The starting design was a 121-residue nanobody (VHH) directed at a CpsD/CapB family tyrosine-protein kinase from Actinomycetota, possibly a single domain of that protein.

Target: MRGGRAKLPVLAGISGPVPGEGRPWALRREDFEQLVVLGDRLVGHSAVLVTGWGGHGRDLAIAVAATACSAGRRTVLLECDLARPRLAADLGLPQSPGLHEYLRWEATPAEVLQPLSLAGSAASGASEPLVCITAGRQGADPVTLFGLGSFSHMTAKLRGAYELVVLSGPDLGTEPASLEAVAPHADCVLAAISSAQRGGSDGRAVRNALSALPMAALGTVVVGE

Starting nanobody: QVQLVESGGGLVQAGGSLRLSCTASGYIPSTSILAWYRQAPGKERELVAAISGEGITHYADSVKGRFTISRDNTKNTVSLQMDSLKPEDTAVYYCNANVFNRRTLLYDSFWGQGTQVTVSS

Co-folded model of the target and the binder:
Amino acid sequence: MRGGRAKLPVLAGISGPVPGEGRPWALRREDFEQLVVLGDRLVGHSAVLVTGWGGHGRDLAIAVAATACSAGRRTVLLECDLARPRLAADLGLPQSPGLHEYLRWEATPAEVLQPLSLAGSAASGASEPLVCITAGRQGADPVTLFGLGSFSHMTAKLRGAYELVVLSGPDLGTEPASLEAVAPHADCVLAAISSAQRGGSDGRAVRNALSALPMAALGTVVVGE
Amino acid sequence: QVQLVESGGGLVQAGGSLRLSCTASGYIPSTSILAWYRQAPGKERELVAAISGEGITHYADSVKGRFTISRDNTKNTVSLQMDSLKPEDTAVYYCNANVFNRRTLLYDSFWGQGTQVTVSS
Repeated sequence: MRGGRAKLPVLAGISGPVPGEGRPWALRREDFEQLVVLGDRLVGHSAVLVTGWGGHGRDLAIAVAATACSAGRRTVLLECDLARPRLAADLGLPQSPGLHEYLRWEATPAEVLQPLSLAGSAASGASEPLVCITAGRQGADPVTLFGLGSFSHMTAKLRGAYELVVLSGPDLGTEPASLEAVAPHADCVLAAISSAQRGGSDGRAVRNALSALPMAALGTVVVGE
Repeated sequence: QVQLVESGGGLVQAGGSLRLSCTASGYIPSTSILAWYRQAPGKERELVAAISGEGITHYADSVKGRFTISRDNTKNTVSLQMDSLKPEDTAVYYCNANVFNRRTLLYDSFWGQGTQVTVSS
């Protein structure tokens, strides 16, 4: 019983968007400052899977991608939460064509990659655009899509073209099968958690969910309060 | 700048064969994704076959087992061998290349002008 199970480090804390007041992607200055330090932990990784419990992962994925981009890394943000896609709405991008159409060979790479301006955010000093791929149309089983050979080829191509691939992953608590299907395409995992999930039984539930993945989590980020 | 030129289209009887070829007039990195698409009158463009820089292929279900895509990076060509042709294969066939542009960090997509394939019954 005394095997010394290490707790996952909390690498940063961010506030996230103010409910009902603005675009969620609008990176707050205080959040940017927290995530710059996290960016040093991502050096040496070419693909990071960002997930979260209770829906927090999307905001973290956007913030991590925007921060890496502002630090001069050529970065692509790929929406892998096909069950509840929000990236198009959150970032003001076309919903389709996106990942779904690409994986079915219905769209070309040129048609699915969308540049995102960081002007008007804390990351506005970036010299290179953040590139995004939205989820695309809904209606297919995500596990089936992530099992296609086209997904492996896409992620390999993105790793060769960009310094960092940020995979905005399925929910850690409600989408475990989809998350497990995406995980092999990343080098490391970051998990967005609430303050309540730092410890106790809630913290153990997060650690147990992450232990089911084929790689160790780099750490967690507390989102909200 | 890349220009793609298709050749090899024409009229053929059902059950026959054709070989389409596409030659690029500029540099195509070996990492590019090359493909053949087709469009019949009144229908949407559809993928026929694709080949990665690593040589991995994908085929539309309607052509599996009858068509074979191949690429020759030294000759800057992509080819489509079409066997057991059917009247429903009648379409304009387009060559497509997707090339990563390191300056813009996006892909540039290049299309040929198309070559007509007509399969008579």

Residues are numbered sequentially along each chain, not by an antibody scheme. All structures and changes in binding described here were computed, and none was checked by experiment.

The nanobody used all three CDRs. T31 and I33 of CDR1 and E54 of CDR2 gathered around the target's helical K157, while L47, A50 and H58 lay against the target's loop residue W105. In CDR3, N98, F100, L105, L106 and Y107 covered a largely nonpolar surface that included the target's P109, L113, P115, V131 and Y162. The binder's R45 formed a salt bridge with target E111, and its R102 sat near the like-charged target R74.

## Design 1: T31E

T31E, in CDR1, was predicted to be tolerated, with binding about level with the start. Threonine and glutamate both hydrogen-bonded to target K157 through the backbone, which probably explains why the side chain mattered little. The new carboxylate formed no salt bridge, and the substitution was not kept.

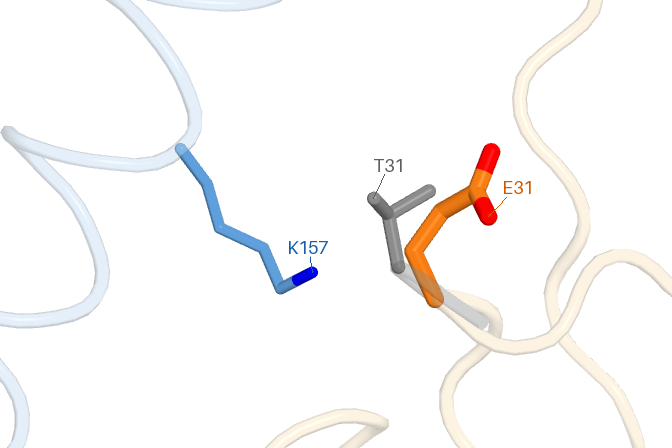
T31E beside K157, with the old side chain in gray, the new one in orange and the target in blue. Dashes in these pictures mark polar contacts in a single prediction; the text follows the consensus of the predictions, so the two can differ.

## Design 2: F100W

With F100W in CDR3, computed binding went down. The phenylalanine had rested against target A161 and Y162, whereas the tryptophan variant could not be placed reliably on the target. The larger indole may not fit that spot. F100 stayed.

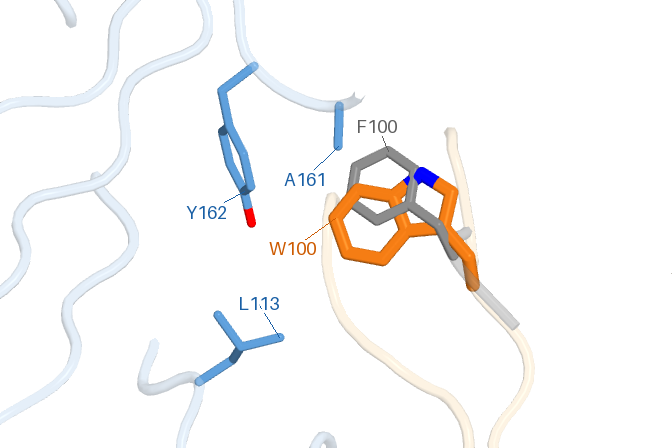
F100W with target L113, A161 and Y162.

## Design 3: N98Q

N98Q, also in CDR3, was predicted to be strongly advantageous. Asparagine had touched only target P109. Glutamine kept that contact, added T108 and hydrogen-bonded to the backbone of A110. Its extra methylene seems to bring the amide within reach of the main chain where the target's loop turns into a helix. This became the best design so far.

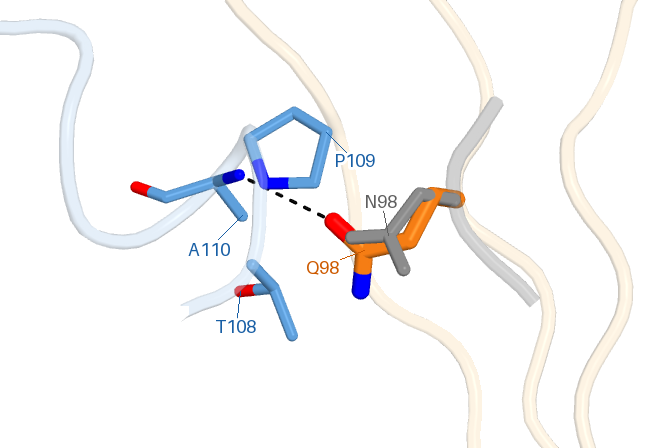
N98Q with target T108, P109 and A110.

## Design 4: T31D/R102E/L106W

Computed binding fell sharply when T31D in CDR1 was combined with R102E and L106W in CDR3. No dependable model of the complex emerged. Reversing the charge near target R74 could in principle relieve repulsion, while tryptophan might crowd the leucine's place among target L113, P115 and V131, but the effects could not be separated. The set was dropped.

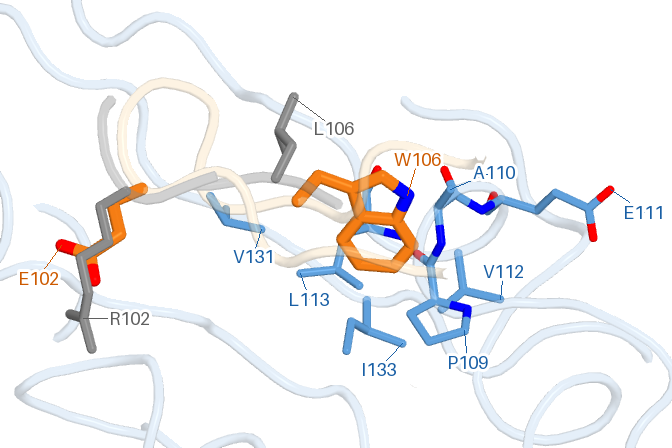
L106W and R102E laid onto the earlier design's pose, with target residues including P109, L113 and V131.

## Design 5: T31D/I33E/I56L

T31D/I33E/I56L, spanning CDR1 and CDR2, raised computed binding. Isoleucine 33 had simply leaned on target K157. Glutamate formed a salt bridge with it, hydrogen-bonded to H153 and touched W105. D31 lost the backbone bond to K157, and L56 met H153 as isoleucine had. Elsewhere, the binder's H58 reached target S150 and its Y107 reached K157.

An acid suits a site lined by lysine and histidine, though E33 was not tested alone. All three substitutions were carried forward.

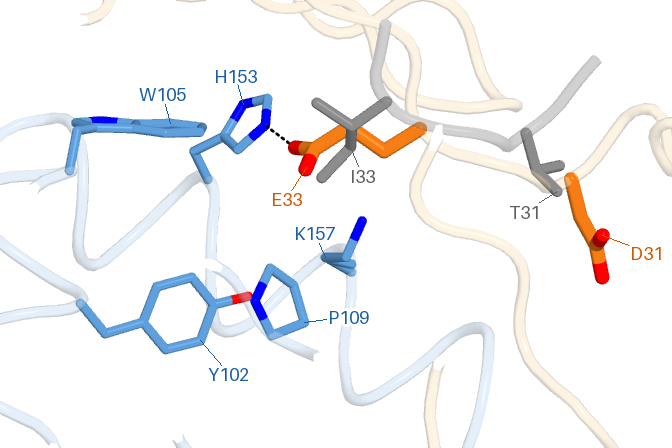
I33E and T31D with target Y102, W105, P109, H153 and K157.

## Design 6: L106Y

L106Y in CDR3 was predicted to be severely damaging. Leucine had nestled among target L113, P115 and V131, and with tyrosine the nanobody's position became uncertain. The site probably lacks room for a rigid aromatic ring, which would also fit the earlier tryptophan variant. Leucine was retained.

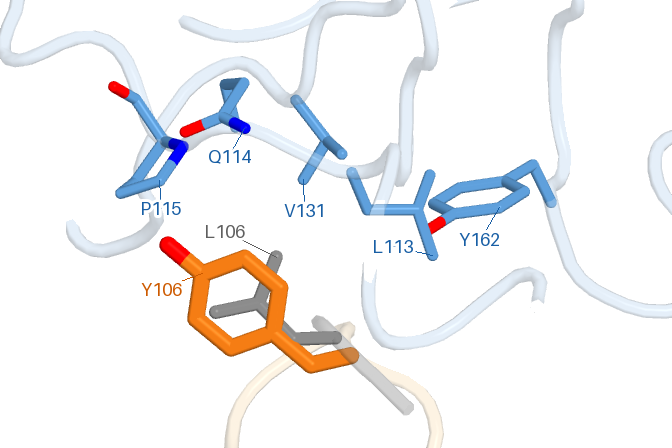
L106Y with target residues including L113, P115 and V131.

## Design 7: Y107P

Y107P, at the next CDR3 position, lowered computed binding. Proline still touched target P109, A110 and L113 but lost the tyrosine's contact with K157. The binder's E33 gained a hydrogen bond to target Y102 while leaving W105, and H58 left S150. Shorter reach or a constrained loop backbone could account for the drop. Tyrosine stayed.

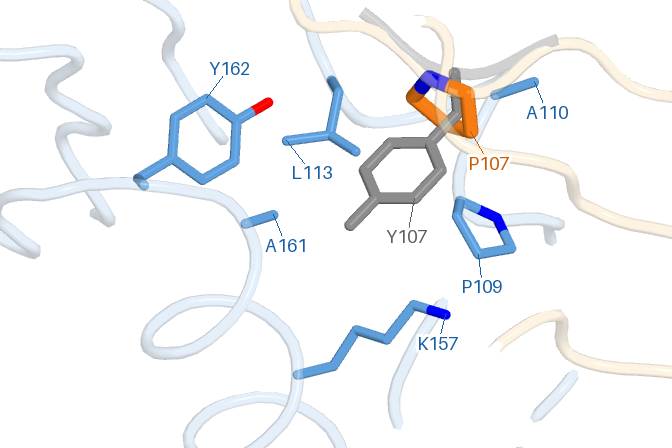
Y107P with target residues including P109, A110, L113 and K157.

## Design 8: H58Q

The CDR2 substitution H58Q was predicted to be damaging. Histidine had hydrogen-bonded to target W105 and lain against W105, S150 and H153. Glutamine lost the hydrogen bond and S150, and the binder's E33 and A50 also parted from W105. Framework contacts gained with target E111 and T108 evidently did not compensate. The flat imidazole may suit this tryptophan better than a flexible amide, and H58 was kept.

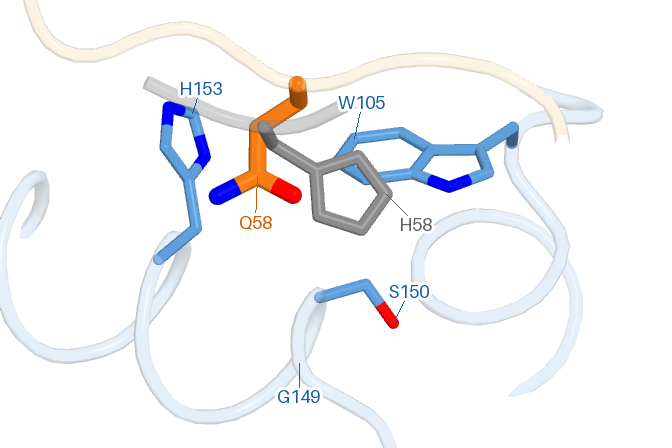
H58Q with target W105, G149, S150 and H153.

## Design 9: E54D/F100M/L106Y

E54D in CDR2, together with F100M and L106Y in CDR3, sent computed binding far down. E54 had only grazed target G160, while F100 had contacted R74, A161 and Y162. The variant had no trustworthy placement. L106Y alone had done similar predicted harm, so little could be learned about the other two substitutions. None was adopted.

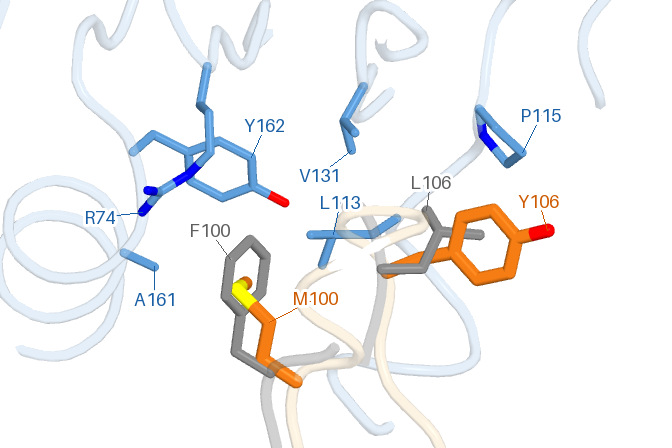
L106Y and F100M with target residues including L113, V131, A161 and Y162.

## Design 10: S52R

For S52R in CDR2, computed binding went up greatly. Serine had only brushed target H153. Arginine extended along Y102, W105 and H153, and hydrogen-bonded to S150 and to the backbone of Y102 and A107. A long side chain ending in several hydrogen-bond donors appears well matched to this mix of aromatic rings and backbone carbonyls.

The nanobody also shifted. Its D31 met target K157, and E33 bonded to Y102 while giving up close packing with W105 and K157. The binder's L47 left W105 too. This became the best design so far.

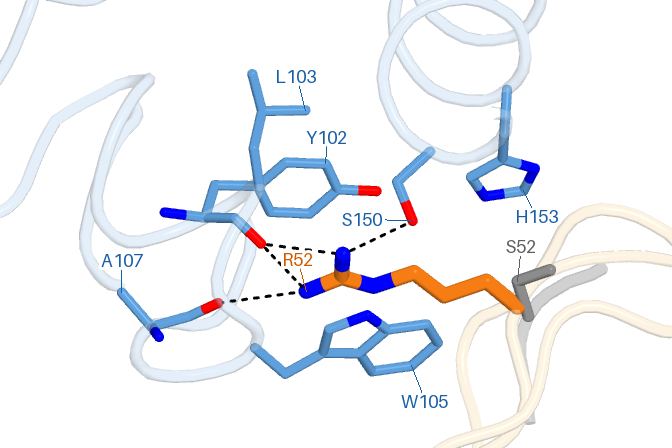
S52R with target Y102, L103, W105, A107, S150 and H153, the old binder laid onto the new pose.

## Design 11: L56H

L56H in CDR2 left computed binding essentially unchanged. Leucine had touched target W105, G149 and H153, and histidine kept only H153. The binder's R52 exchanged its bond to S150 for backbone hydrogen bonds with H153 and K157, while D31 lost K157 and E33 lost its bond to H153. Gains and losses may have balanced. L56 remained.

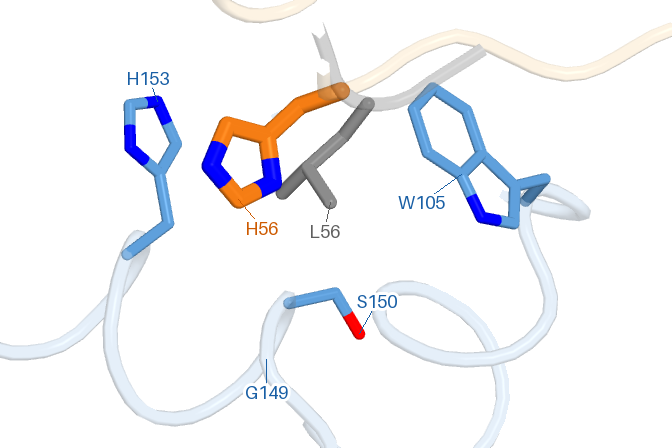
L56H with target W105, G149, S150 and H153.

## Design 12: L105I

The prediction for L105I in CDR3 was that it would be tolerated. Isoleucine preserved the contacts with target R74 and E128 and the backbone hydrogen bond to Y162, and added packing with P129, V131 and Y162. The contacts do not explain why this brought no gain. Leucine was kept.

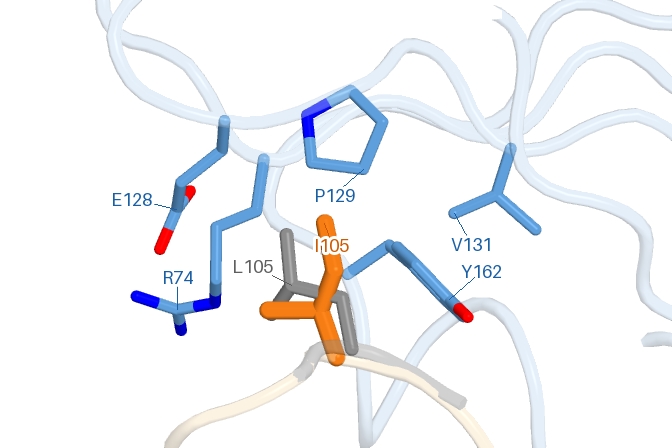
L105I with target R74, E128, P129, V131 and Y162.

## Design 13: E33L/L56H/T57L

E33L/L56H/T57L, across CDR1 and CDR2, was predicted to be heavily damaging. Leucine 33 could make neither the salt bridge to target K157 nor the hydrogen bonds to Y102 and H153, and it only skimmed W105 and P109. H56 lay against W105, S150 and H153, position 57 stayed marginal, and R52 lost its bond to S150. Since L56H alone had been tolerated, losing the glutamate was the likeliest cause, though it was not isolated. The set was discarded.

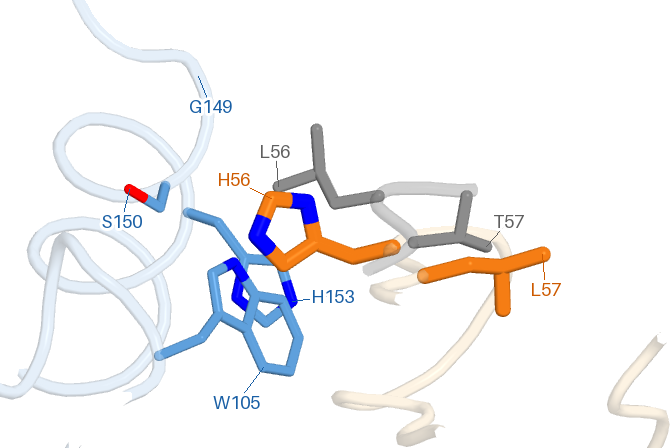
L56H and T57L with target W105, G149, S150 and H153.

## Design 14: E33D/R52S/R102A

Computed binding went down with E33D/R52S/R102A, which altered each CDR. Aspartate kept its links to target H153 and K157 but no longer reached Y102 or P109. Serine 52 retained only a contact with H153. Alanine removed the like charge near target R74 and made no lasting contact. Undoing S52R plausibly contributed to the loss, and any benefit from R102A could not be seen. None was carried forward.

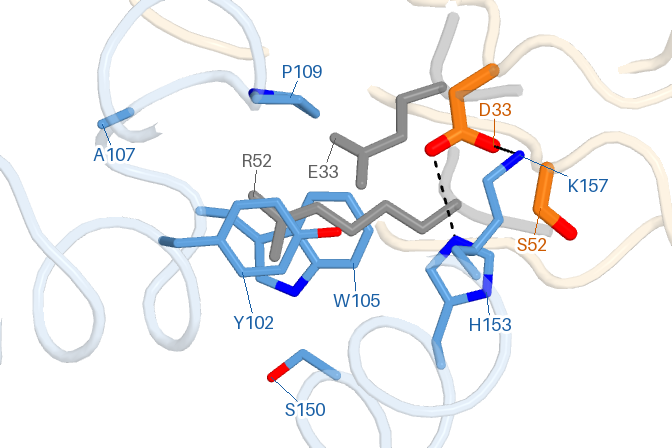
E33D and R52S with target residues including Y102, W105, H153 and K157.

## Design 15: L106Q

L106Q in CDR3 was predicted to be tolerated. Glutamine held on to target P115 but lost L113 and V131. Set beside the aromatic variants, this suggests that the position is more sensitive to bulk and shape than to polarity. L106 was retained.

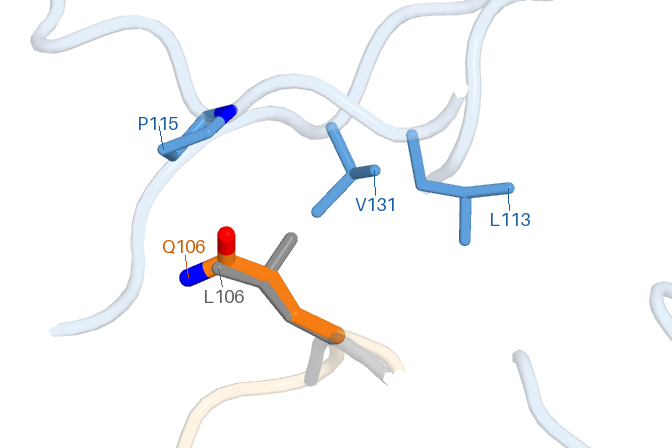
L106Q with target L113, P115 and V131.

## The resulting nanobody

The best design overall was design 10, carrying T31D/I33E/S52R/I56L/N98Q. Its predicted binding was far better than that of the start, and its interface was modelled with confidence.

Final nanobody: QVQLVESGGGLVQAGGSLRLSCTASGYIPSDSELAWYRQAPGKERELVAAIRGEGLTHYADSVKGRFTISRDNTKNTVSLQMDSLKPEDTAVYYCNAQVFNRRTLLYDSFWGQGTQVTVSS

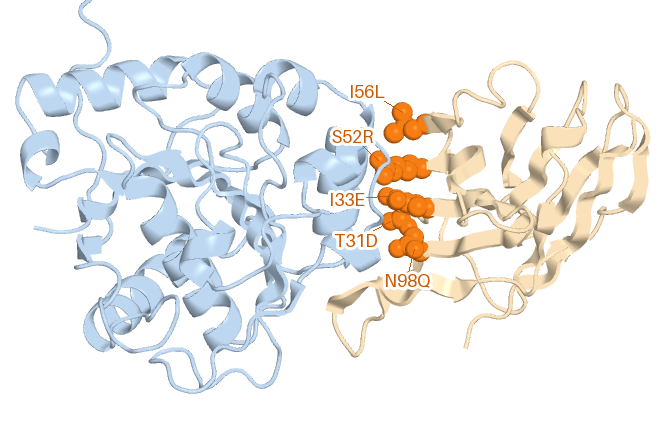
The whole final complex, with the target in pale blue, the binder in pale orange and side chains that differ from the start as orange spheres.

## What the target wants

The predictions favored long polar side chains that reach the target's backbone: arginine at binder position 52 for target Y102 and A107, and glutamine at 98 for target A110. Each gave a large computed gain on its own. Glutamate at 33, linking target Y102, H153 and K157, also appeared favorable, although it was only changed in combinations.

Around these, the models preferred histidine at 58 against target W105, phenylalanine at 100 against A161 and Y162, and tyrosine at 107 across P109, L113 and K157. Position 106 accepted a medium-sized, nonaromatic side chain, either leucine or glutamine. Binder positions 31, 56 and 105 tolerated the alternatives tried singly, and the value of removing the positive charge at 102 remained unresolved.

The predictions argued against aromatic bulk at 106, tryptophan at 100, proline at 107 and glutamine at 58, and probably against giving up the acid at 33 or the arginine at 52.